User: What surface does the binder cover on this target, an HTH cro/C1-type domain-containing protein from Acetobacteraceae?

Target sequence: MKERFARLGPTRAIDRVASGLPAVFALRTTLDPTPLKTIDATEALARRGLSMLRAKRLTEDLLEGHRVFAELPAVEDERAFISDMAACGIAAVLIRRDVPVDVRALRERLNLTREQFAICYGLEVETLRNWETGKREPDTTARSYLRAIASAPEAVELAYAMPAD

Starting minibinder, 84 residues: MSRSEIINEVERRIEEALKGRELWPEMVKDDEAEDAIMPIIFGLYDRYVGEGLSDEELIARVTREALVRIRRLLADFVREKRAQ

Modelled complex:
């Protein structure tokens, strides 16, 4: 199949990273007065494996104030990407879908027994024991909930205690 | 002006010059075409940014030279679409 554009060759190729892991980031503009550097952001996204068209579309959505979720095929360094985005006026938050949660470490950091942790967060003590001993692994929903607890334990405790309306 | 501001203005001038040309709207929505267009602009910016030009001189130079290359790209794009 004939390459449509190969003979025109770009003056400078996009310097795509050689290796990296897939990652998903939530992106939003900051409230900081730093101007949004849309071209620099587009290039930084493209370096992590997006087409220029997709990267431009994401940055245009950001400029319009929309929430953006970027699925990046190849992130070489999560902190470097976050820093590159911040330099462009974009806050990037990694969505950690594949990170296992150490349930024992989480509970111990909060200074809670299994029974107390179960009460605080609406879980069963036997389920917690199975997760901590490795007899069972948390499913996706449970892992998401555990990660929310890990990130904001007081807020989640309060949210669980509030009436659902 | 920042790099992004200069390149955004270059893109605006390119769009103005090429709006109404056959298949230009289709080309700017094509992944391969955008992956070719932007490196041309980036490379021309990089070539001239250190030469002490004013912002307007830089924008005009990059736009002029980018249009030469992008018009050729568009002609090839049109030819390839007609062959499909």
């Amino acid at each position: 199949m004939k390459e449509r554009f190969a003979r025109l060759g770009p003056t400078r190729a996009i310097d795509r990273v050689a290796s990296g892991l897939p990652a998903v980031f939530a992106l939003r503009t900051t409230l900081d007065p730093t101007p949004l550097k849309t071209i620099d952001a587009t290039e930084a996204l493209a370096r992590r494996g997006l087409s220029m068209l997709r990267a431009k579309r994401l940055t245009e959505d950001l400029l319009e104030g929309h929430r953006v979720f970027a699925e990046l095929p190849a992130v070489e360094d999560e902190r470097a990407f976050i820093s590159d985005m911040a330099a462009c006026g974009i806050a990037a938050v990694l969505i950690r879908r594949d990170v296992p949660v150490d349930v024992r470490a989480l509970r111990e950091r909060l200074n809670l027994t299994r029974e107390q942790f179960a009460i605080c967060y609406g879980l069963e003590v036997e389920t917690l024991r199975n997760w901590e001993t490795g007899k069972r692994e948390p499913d996706t929903t449970a892992r998401s909930y555990l990660r929310a607890i890990a990130s904001a334990p007081e807020a989640v405790e309060l949210a669980y205690a509030m009436p659902a309306d | 002006m920042s790099r992004s501001e200069i390149i955004n203005e270059v893109e605006r001038r390119i769009e103005e010059a090429l709006k109404g040309r056959e298949l230009w709207p289709e080309m700017v929505k094509d992944d391969e075409a955008e992956d070719a267009i932007m490196p041309i602009i980036f490379g021309l910016y990089d070539r001239y940014v250190g030469e002490g030009l004013s912002d307007e001189e830089l924008i005009a130079r990059v736009t002029r030279e980018a249009l030469v290359r992008i018009r050729r790209l568009l002609a090839d794009f049109v030819r390839e679409k007609r062959a499909q």

Advisor: It covers hydrophobic patches at target Phe5 and Leu8 and at Ile39, Met52 and Leu53, along with the loop around Arg12. Charged target residues, including Arg4, Asp40, Glu43 and Lys56, border them. All structures and binding effects here, however believable, are computed rather than measured. Each trial makes swaps in the working design, meaning the best binder so far.

User: Binder Ile7 touches target Ile39, and binder Leu73 rests on target Phe5 and Leu8. Describe the change in predicted affinity from Ile7→Val with Leu73→Lys.

Advisor: Predicted affinity falls sharply, and no reliable bound arrangement emerges. Lysine probably brings charge into a greasy patch while valine shortens a hydrophobic contact, but their effects cannot be separated.

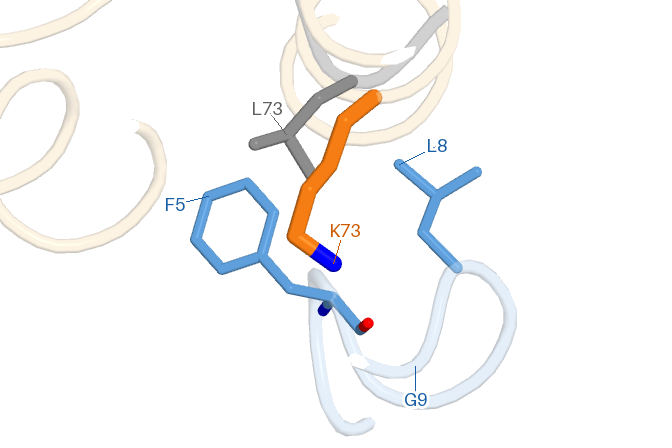
Leu73→Lys is overlaid on the earlier pose, with the old side chain gray, the new one orange, and target Phe5, Leu8 and Gly9 blue. Dashes in these pictures mark polar contacts in a single prediction; the text counts only contacts that most of the models share.

User: Binder Ser4 lies against target Lys37 and Ile39 and hydrogen-bonds to the backbone of Ile39 and Asp40. Binder Lys29 grazes target Leu53. With Ser4→Asn and Lys29→Asn, would binding get stronger?

Advisor: Yes, it is predicted to strengthen, and both swaps enter the working design. Asn4 bonds to the target backbone at Thr38 and Ile39, Asn29 bonds to target Arg57, and binder Phe42 gains target Ile14. Either amide could help, as could removing a positive charge near Arg57.

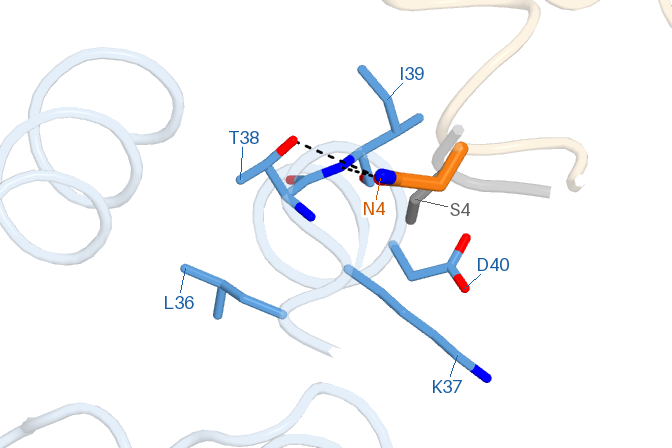
Ser4→Asn is shown beside target Lys37, Thr38, Ile39 and Asp40.

User: Is Asn4→Glu an upgrade, replacing the amide that bonds to target Thr38 and Ile39?

Advisor: No, it is a large predicted downgrade, with no dependable placement on the target. Glutamate may be too long for this backbone site, and it brings negative charge near target Asp40.

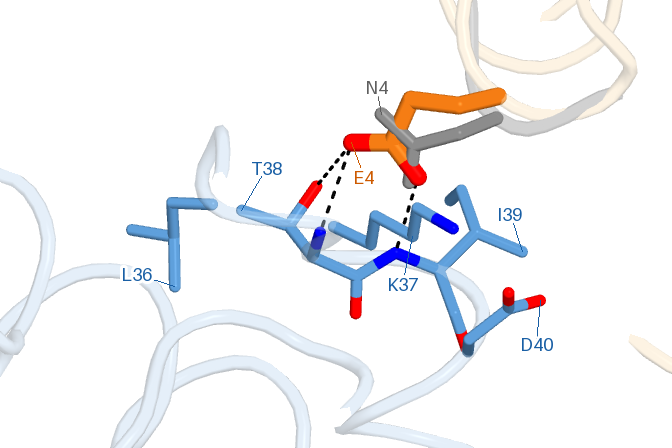
Asn4→Glu appears against target residues Leu36 through Asp40.

User: Binder Glu32 contacts target Met1 and Lys2, and binder Met38 sits on target Met52. Does the variant with Glu32→Ser and Met38→Glu still hold on as well?

Advisor: No, its predicted hold is far weaker, and its position becomes uncertain. Burying a carboxylate against Met52 is a plausible cost, although losing the Glu32 contacts may also matter.

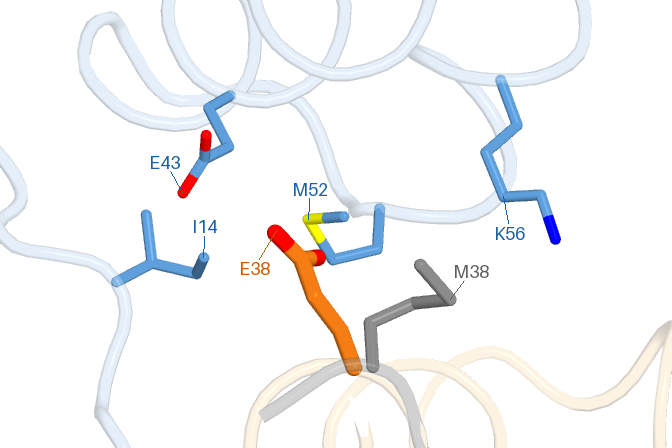
Met38→Glu is superimposed on the earlier pose near target Ile14, Glu43, Met52 and Lys56.

User: Binder Ile7 touches target Ile39, and binder Asn29 bonds to target Arg57. Does Ile7→Tyr with Asn29→Asp reduce the hold?

Advisor: Yes, the predicted hold is greatly reduced, leaving no trustworthy complex. Aspartate should suit a neighbouring arginine, so crowding by tyrosine seems the likelier cause, though this trial does not isolate it.

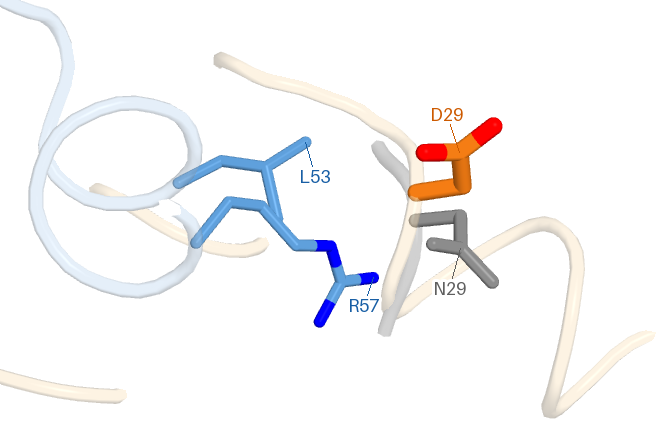
Asn29→Asp is drawn with target Leu53 and Arg57.

User: Binder Phe77 and Glu80 both touch target Met1, and Glu80 forms a salt bridge with target Arg4. Determine whether Phe77→Ile with Glu80→Asn retains, exceeds or falls short of the working design's binding.

Advisor: It falls far short in the prediction. Both new residues only skim Arg4, and the binder's Asp31 and Leu73 lose target Ser51 and Leu8, respectively. Binder Glu32 picks up a bridge to Arg4, apparently too little to offset the looser fourth helix.

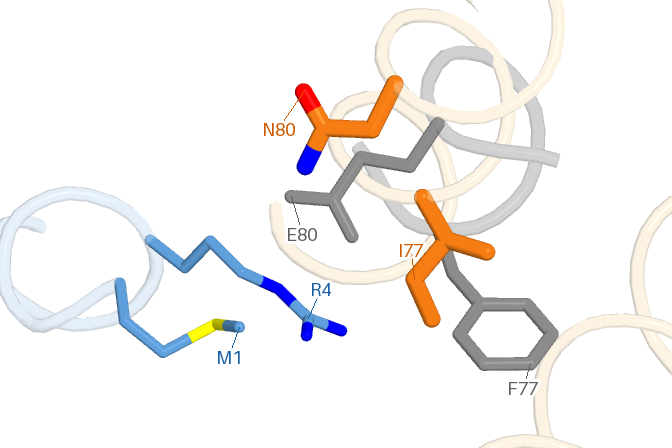
Phe77→Ile and Glu80→Asn are shown near target Met1 and Arg4.

User: Binder Glu34, in the third helix, touches target Leu53 and pairs with Lys56. How does predicted affinity change with Glu34→Tyr?

Advisor: Predicted affinity rises, and Tyr34 joins the working design. It lies against target Met52, Leu53 and Lys56. Elsewhere, binder Pro39 gains target Ala13, while binder Phe77 leaves target Met1. Covering nonpolar surface, including the lysine's carbon chain, is probably worth more than an exposed salt bridge.

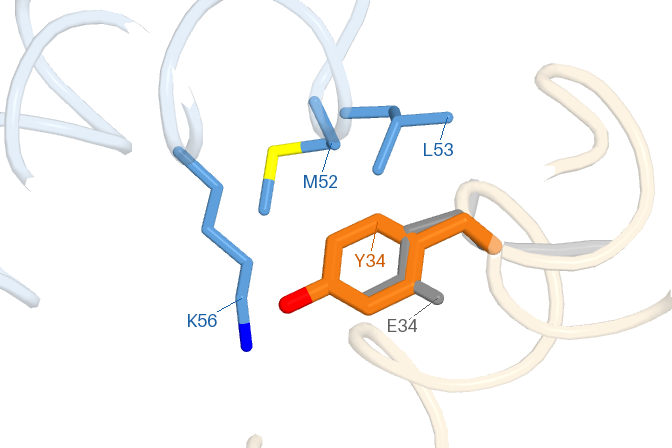
Glu34→Tyr faces target Met52, Leu53 and Lys56.

User: Binder Asn4 bonds to the target backbone, while binder Asp30, in a loop, brushes target Leu53. If the binder carried Asn4→His and Asp30→Glu, would binding get stronger?

Advisor: No, it is predicted to weaken greatly, with no convincing bound structure. Since Asp30 makes so little contact, a poor fit of the histidine ring is the more likely, though unproven, cause.

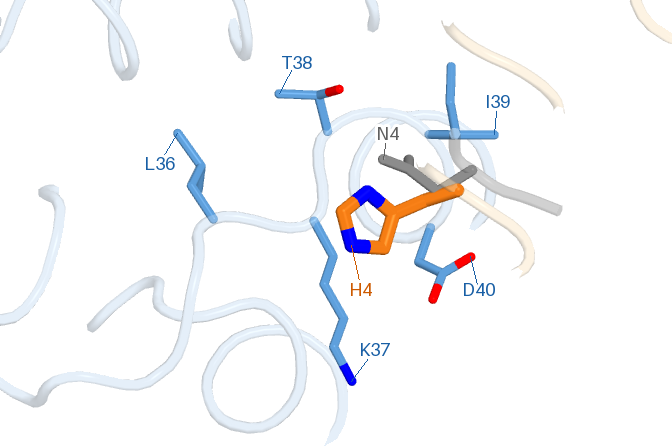
Asn4→His is shown alongside target Leu36 through Asp40.

User: Is Asn4→Gln with Ile40→Thr an upgrade? Asn4 bonds at target Thr38 and Ile39, and binder Ile40 leans on target Leu8.

Advisor: No, it is a predicted downgrade. Gln4 keeps the backbone bonds and adds one to the Thr38 side chain, but binder Asn8 loses target Thr38 and Ile39, and binder Asp31 loses its bond to target Ser51. Thr40 leaves Leu8 and scarcely reaches target Thr11 and Arg12. The longer amide may displace Asn8, and the lost hydrophobic contact could also contribute.

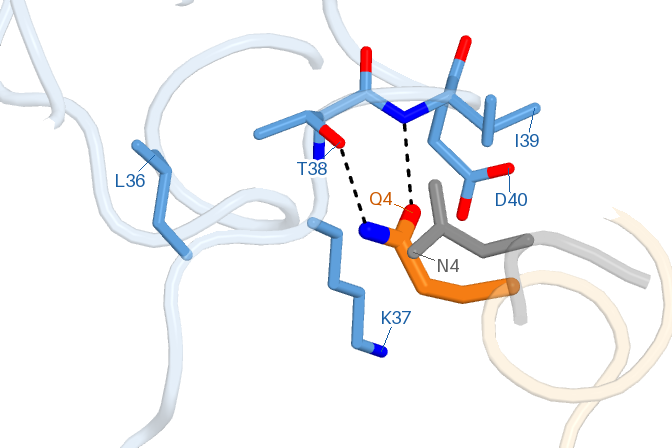
Asn4→Gln appears next to target Lys37, Thr38, Ile39 and Asp40.

User: Binder Asn29 bonds to target Arg57, and binder Tyr34 covers target Met52, Leu53 and Lys56. With Asn29→Asp and Tyr34→Ile, does it still hold on as well?

Advisor: Yes, about as well by prediction, so the working design stays. Asp29 forms a salt bridge with Arg57, Ile34 keeps Met52 and Leu53, and binder Met38 reaches Lys56. Position 34 may need hydrophobic bulk more than a ring, unless the new bridge masks a loss.

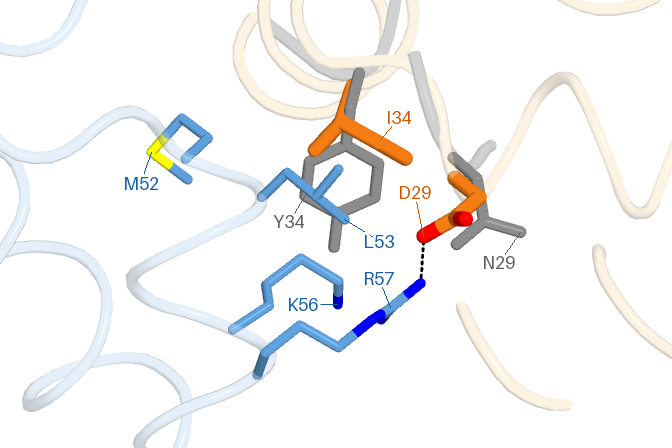
Tyr34→Ile and Asn29→Asp are drawn with target Met52, Leu53, Lys56 and Arg57.

User: Binder Met38 rests on target Met52, and binder Asp76 hardly contacts target Arg4. Does Met38→Glu with Asp76→Pro reduce the hold?

Advisor: Yes, the predicted hold drops steeply, and the binder cannot be placed reliably. Glutamate again replaces a hydrophobic contact, but proline may also disrupt the fourth helix, so neither takes sole blame.

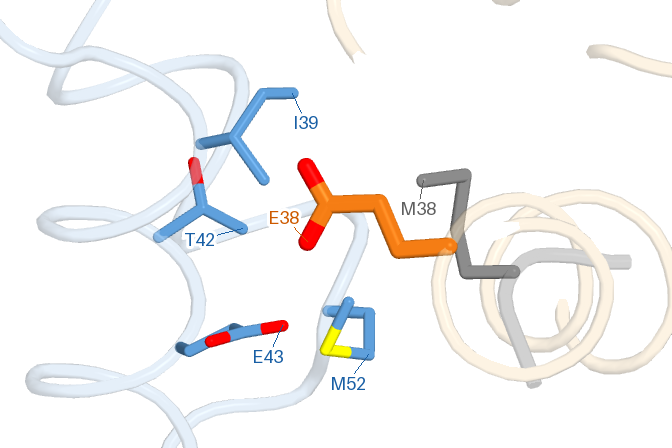
Met38→Glu is laid over the earlier pose beside target Ile39, Thr42, Glu43 and Met52.

User: Binder Asp30 only brushes target Leu53. Does Asp30→Met retain, exceed or fall short of the working design's binding?

Advisor: It retains the predicted binding and is not adopted. Met30 just grazes target Met1 and Leu53, suggesting a peripheral position. New contacts elsewhere, including binder Ala33 on target Phe5, bring no clear benefit.

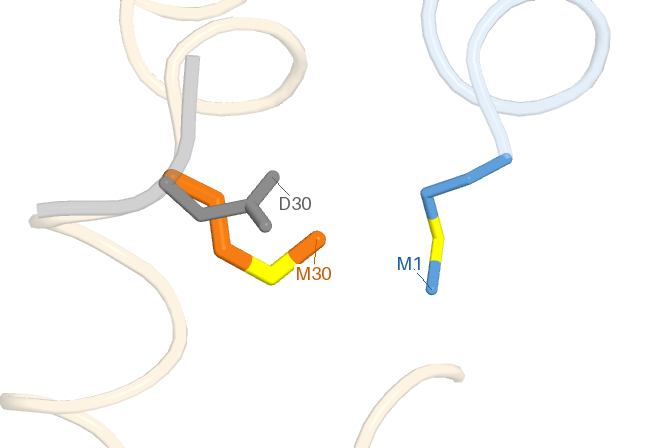
Asp30→Met is shown near target Met1.

User: Binder Asn4 still bonds to the backbone of target Thr38 and Ile39. Describe the effect of Asn4→Glu now that the binder has Tyr34.

Advisor: Predicted affinity falls. This time the complex is interpretable: Glu4 keeps the backbone bonds and reaches the Thr38 side chain, while binder Asn8 loses its bond there. The glutamine variant shows the same exchange, which suggests that length matters and charge is not the whole explanation.

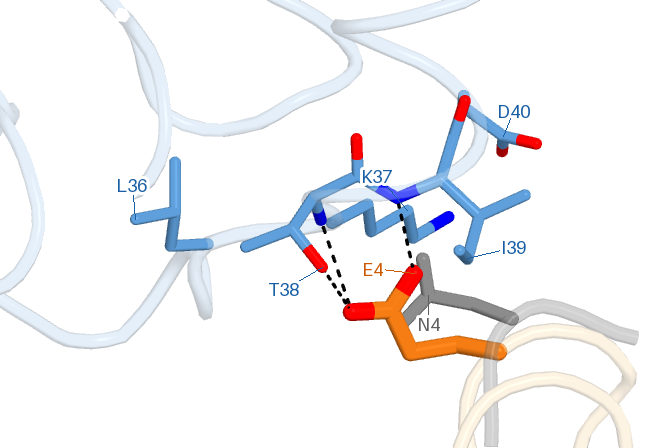
Asn4→Glu is pictured with the target stretch from Leu36 to Asp40.

User: Binder Pro39 touches target Ala13 and shares a backbone hydrogen bond with Arg12. Binder Phe42 contacts target Ile14, Ile39, Glu43 and Met52. Would Pro39→Gly with Phe42→Leu strengthen binding?

Advisor: No, predicted binding stays about the same, and neither swap is kept. Gly39 preserves the backbone bond, Leu42 lies only against Arg12, and binder Asn4 gains bonds to target Asp40. The contacts do not readily explain why so much lost packing is tolerated.

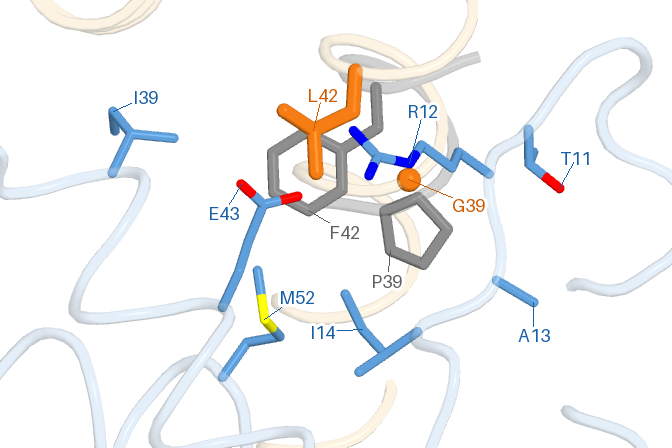
Pro39→Gly and Phe42→Leu appear among target Arg12, Ala13, Ile14, Ile39, Glu43 and Met52.

User: Binder Ser2 has no lasting target contact, while binder Pro39 meets target Arg12 and Ala13. Is Ser2→Asp with Pro39→Tyr an upgrade?

Advisor: Yes, it is a predicted upgrade, and both swaps are carried forward. Tyr39 keeps the backbone bond and spreads over target Arg12, Ala13 and Ile14, whereas Asp2 merely skims target Lys37. Binder Asn4 gains bonds to target Asp40, though binder Asp35 loses its bond to target Met52. Broader coverage of the loop is the likeliest benefit, but neither swap is tested alone.

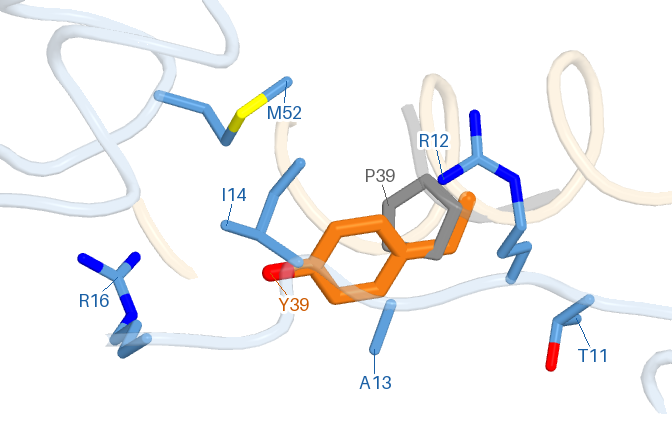
Pro39→Tyr is shown with target Thr11, Arg12, Ala13, Ile14, Arg16 and Met52.

User: Binder Glu11 forms a salt bridge with target Lys56, and binder Gly43 lightly meets target Pro10, Thr11 and Arg12. Does the variant with Glu11→Asp and Gly43→Glu hold on as well?

Advisor: Yes, it is predicted to hold about as well, leaving the working design unchanged. The shorter Asp11 loses the bridge, while Glu43 settles against those loop residues and binder Asp30 pairs with target Arg4. Gains and losses may cancel.

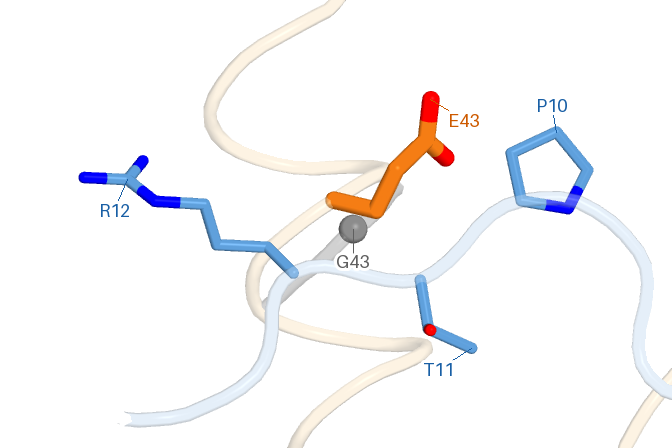
Gly43→Glu is drawn beside target Pro10, Thr11 and Arg12.

User: Binder Arg3 bridges to target Asp40 and Glu43, close to the like-charged Arg12. Binder Tyr39 covers target Arg12 through Ile14. Does Arg3→Lys with Tyr39→Phe reduce the hold?

Advisor: No, the predicted hold is essentially unaffected, and the working design stands. Lys3 keeps both bridges, and Phe39 keeps the loop contacts and adds target Met52. The positive charge and the ring seem to be what count, with the hydroxyl dispensable.

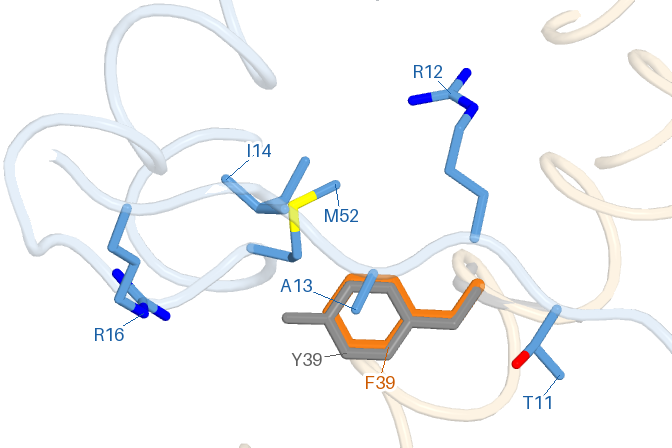
Tyr39→Phe appears with target Arg12, Ala13, Ile14 and Met52.

User: Binder Asn4 now bonds to target Ile39 and Asp40, and binder Gly43 grazes target Pro10 through Arg12. Determine whether Asn4→Glu with Gly43→Glu retains, exceeds or falls short of the working design's binding.

Advisor: Its predicted binding falls short. Glu4 trades Asp40 for bonds to target Thr38, while the binder's Glu43 touches target Pro10 and Thr11. Glu4 is the likelier cause, since it also lowers predicted affinity alone.

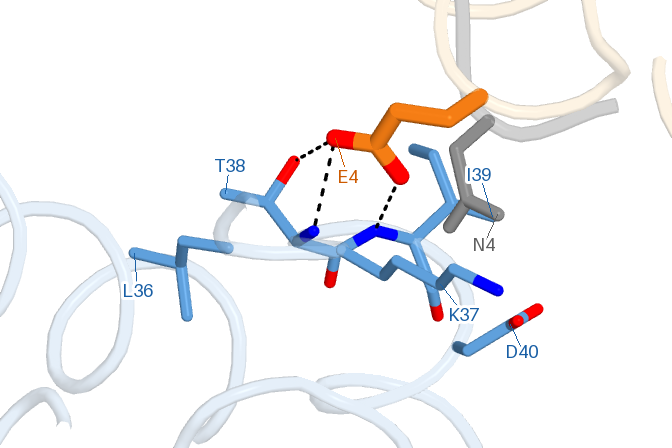
Asn4→Glu is displayed beside target Lys37, Thr38, Ile39 and Asp40.

User: Which design is best overall?

Advisor: The one carrying Ser2→Asp, Ser4→Asn, Lys29→Asn, Glu34→Tyr and Pro39→Tyr. It is predicted to bind far better than the start, with a confidently modelled interface.

Final sequence: MDRNEIINEVERRIEEALKGRELWPEMVNDDEAYDAIMYIIFGLYDRYVGEGLSDEELIARVTREALVRIRRLLADFVREKRAQ

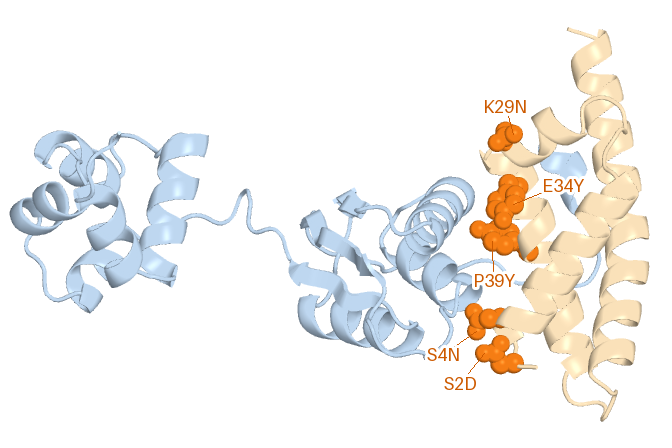
The whole final complex shows the target in pale blue and the binder in pale orange, with side chains that differ from the start as orange spheres.

User: What does this target want from a binder?

Advisor: The predictions favor hydrophobic coverage from the binder's third helix: tyrosine or perhaps isoleucine at 34 against target Met52 and Leu53, methionine at 38 against Met52, and an aromatic ring at 39 along the target's Arg12 loop. Binder Ile7 covers target Ile39, while binder Ile40 and Leu73 cover the patch around target Leu8.

Around these, they favor a compact asparagine at binder position 4, a positive charge at 3 facing target Asp40 and Glu43, asparagine or aspartate at 29 for target Arg57, and glutamates at 32 and 80 for target Arg4. Binder positions 30, 42 and 43 appear more forgiving.

They disfavor glutamate at binder position 4. On the less certain evidence of paired swaps, they also disfavor other larger residues there, resizing Ile7, charge at 38 or 73, trimming Phe77 and Glu80 together, and proline within the fourth helix.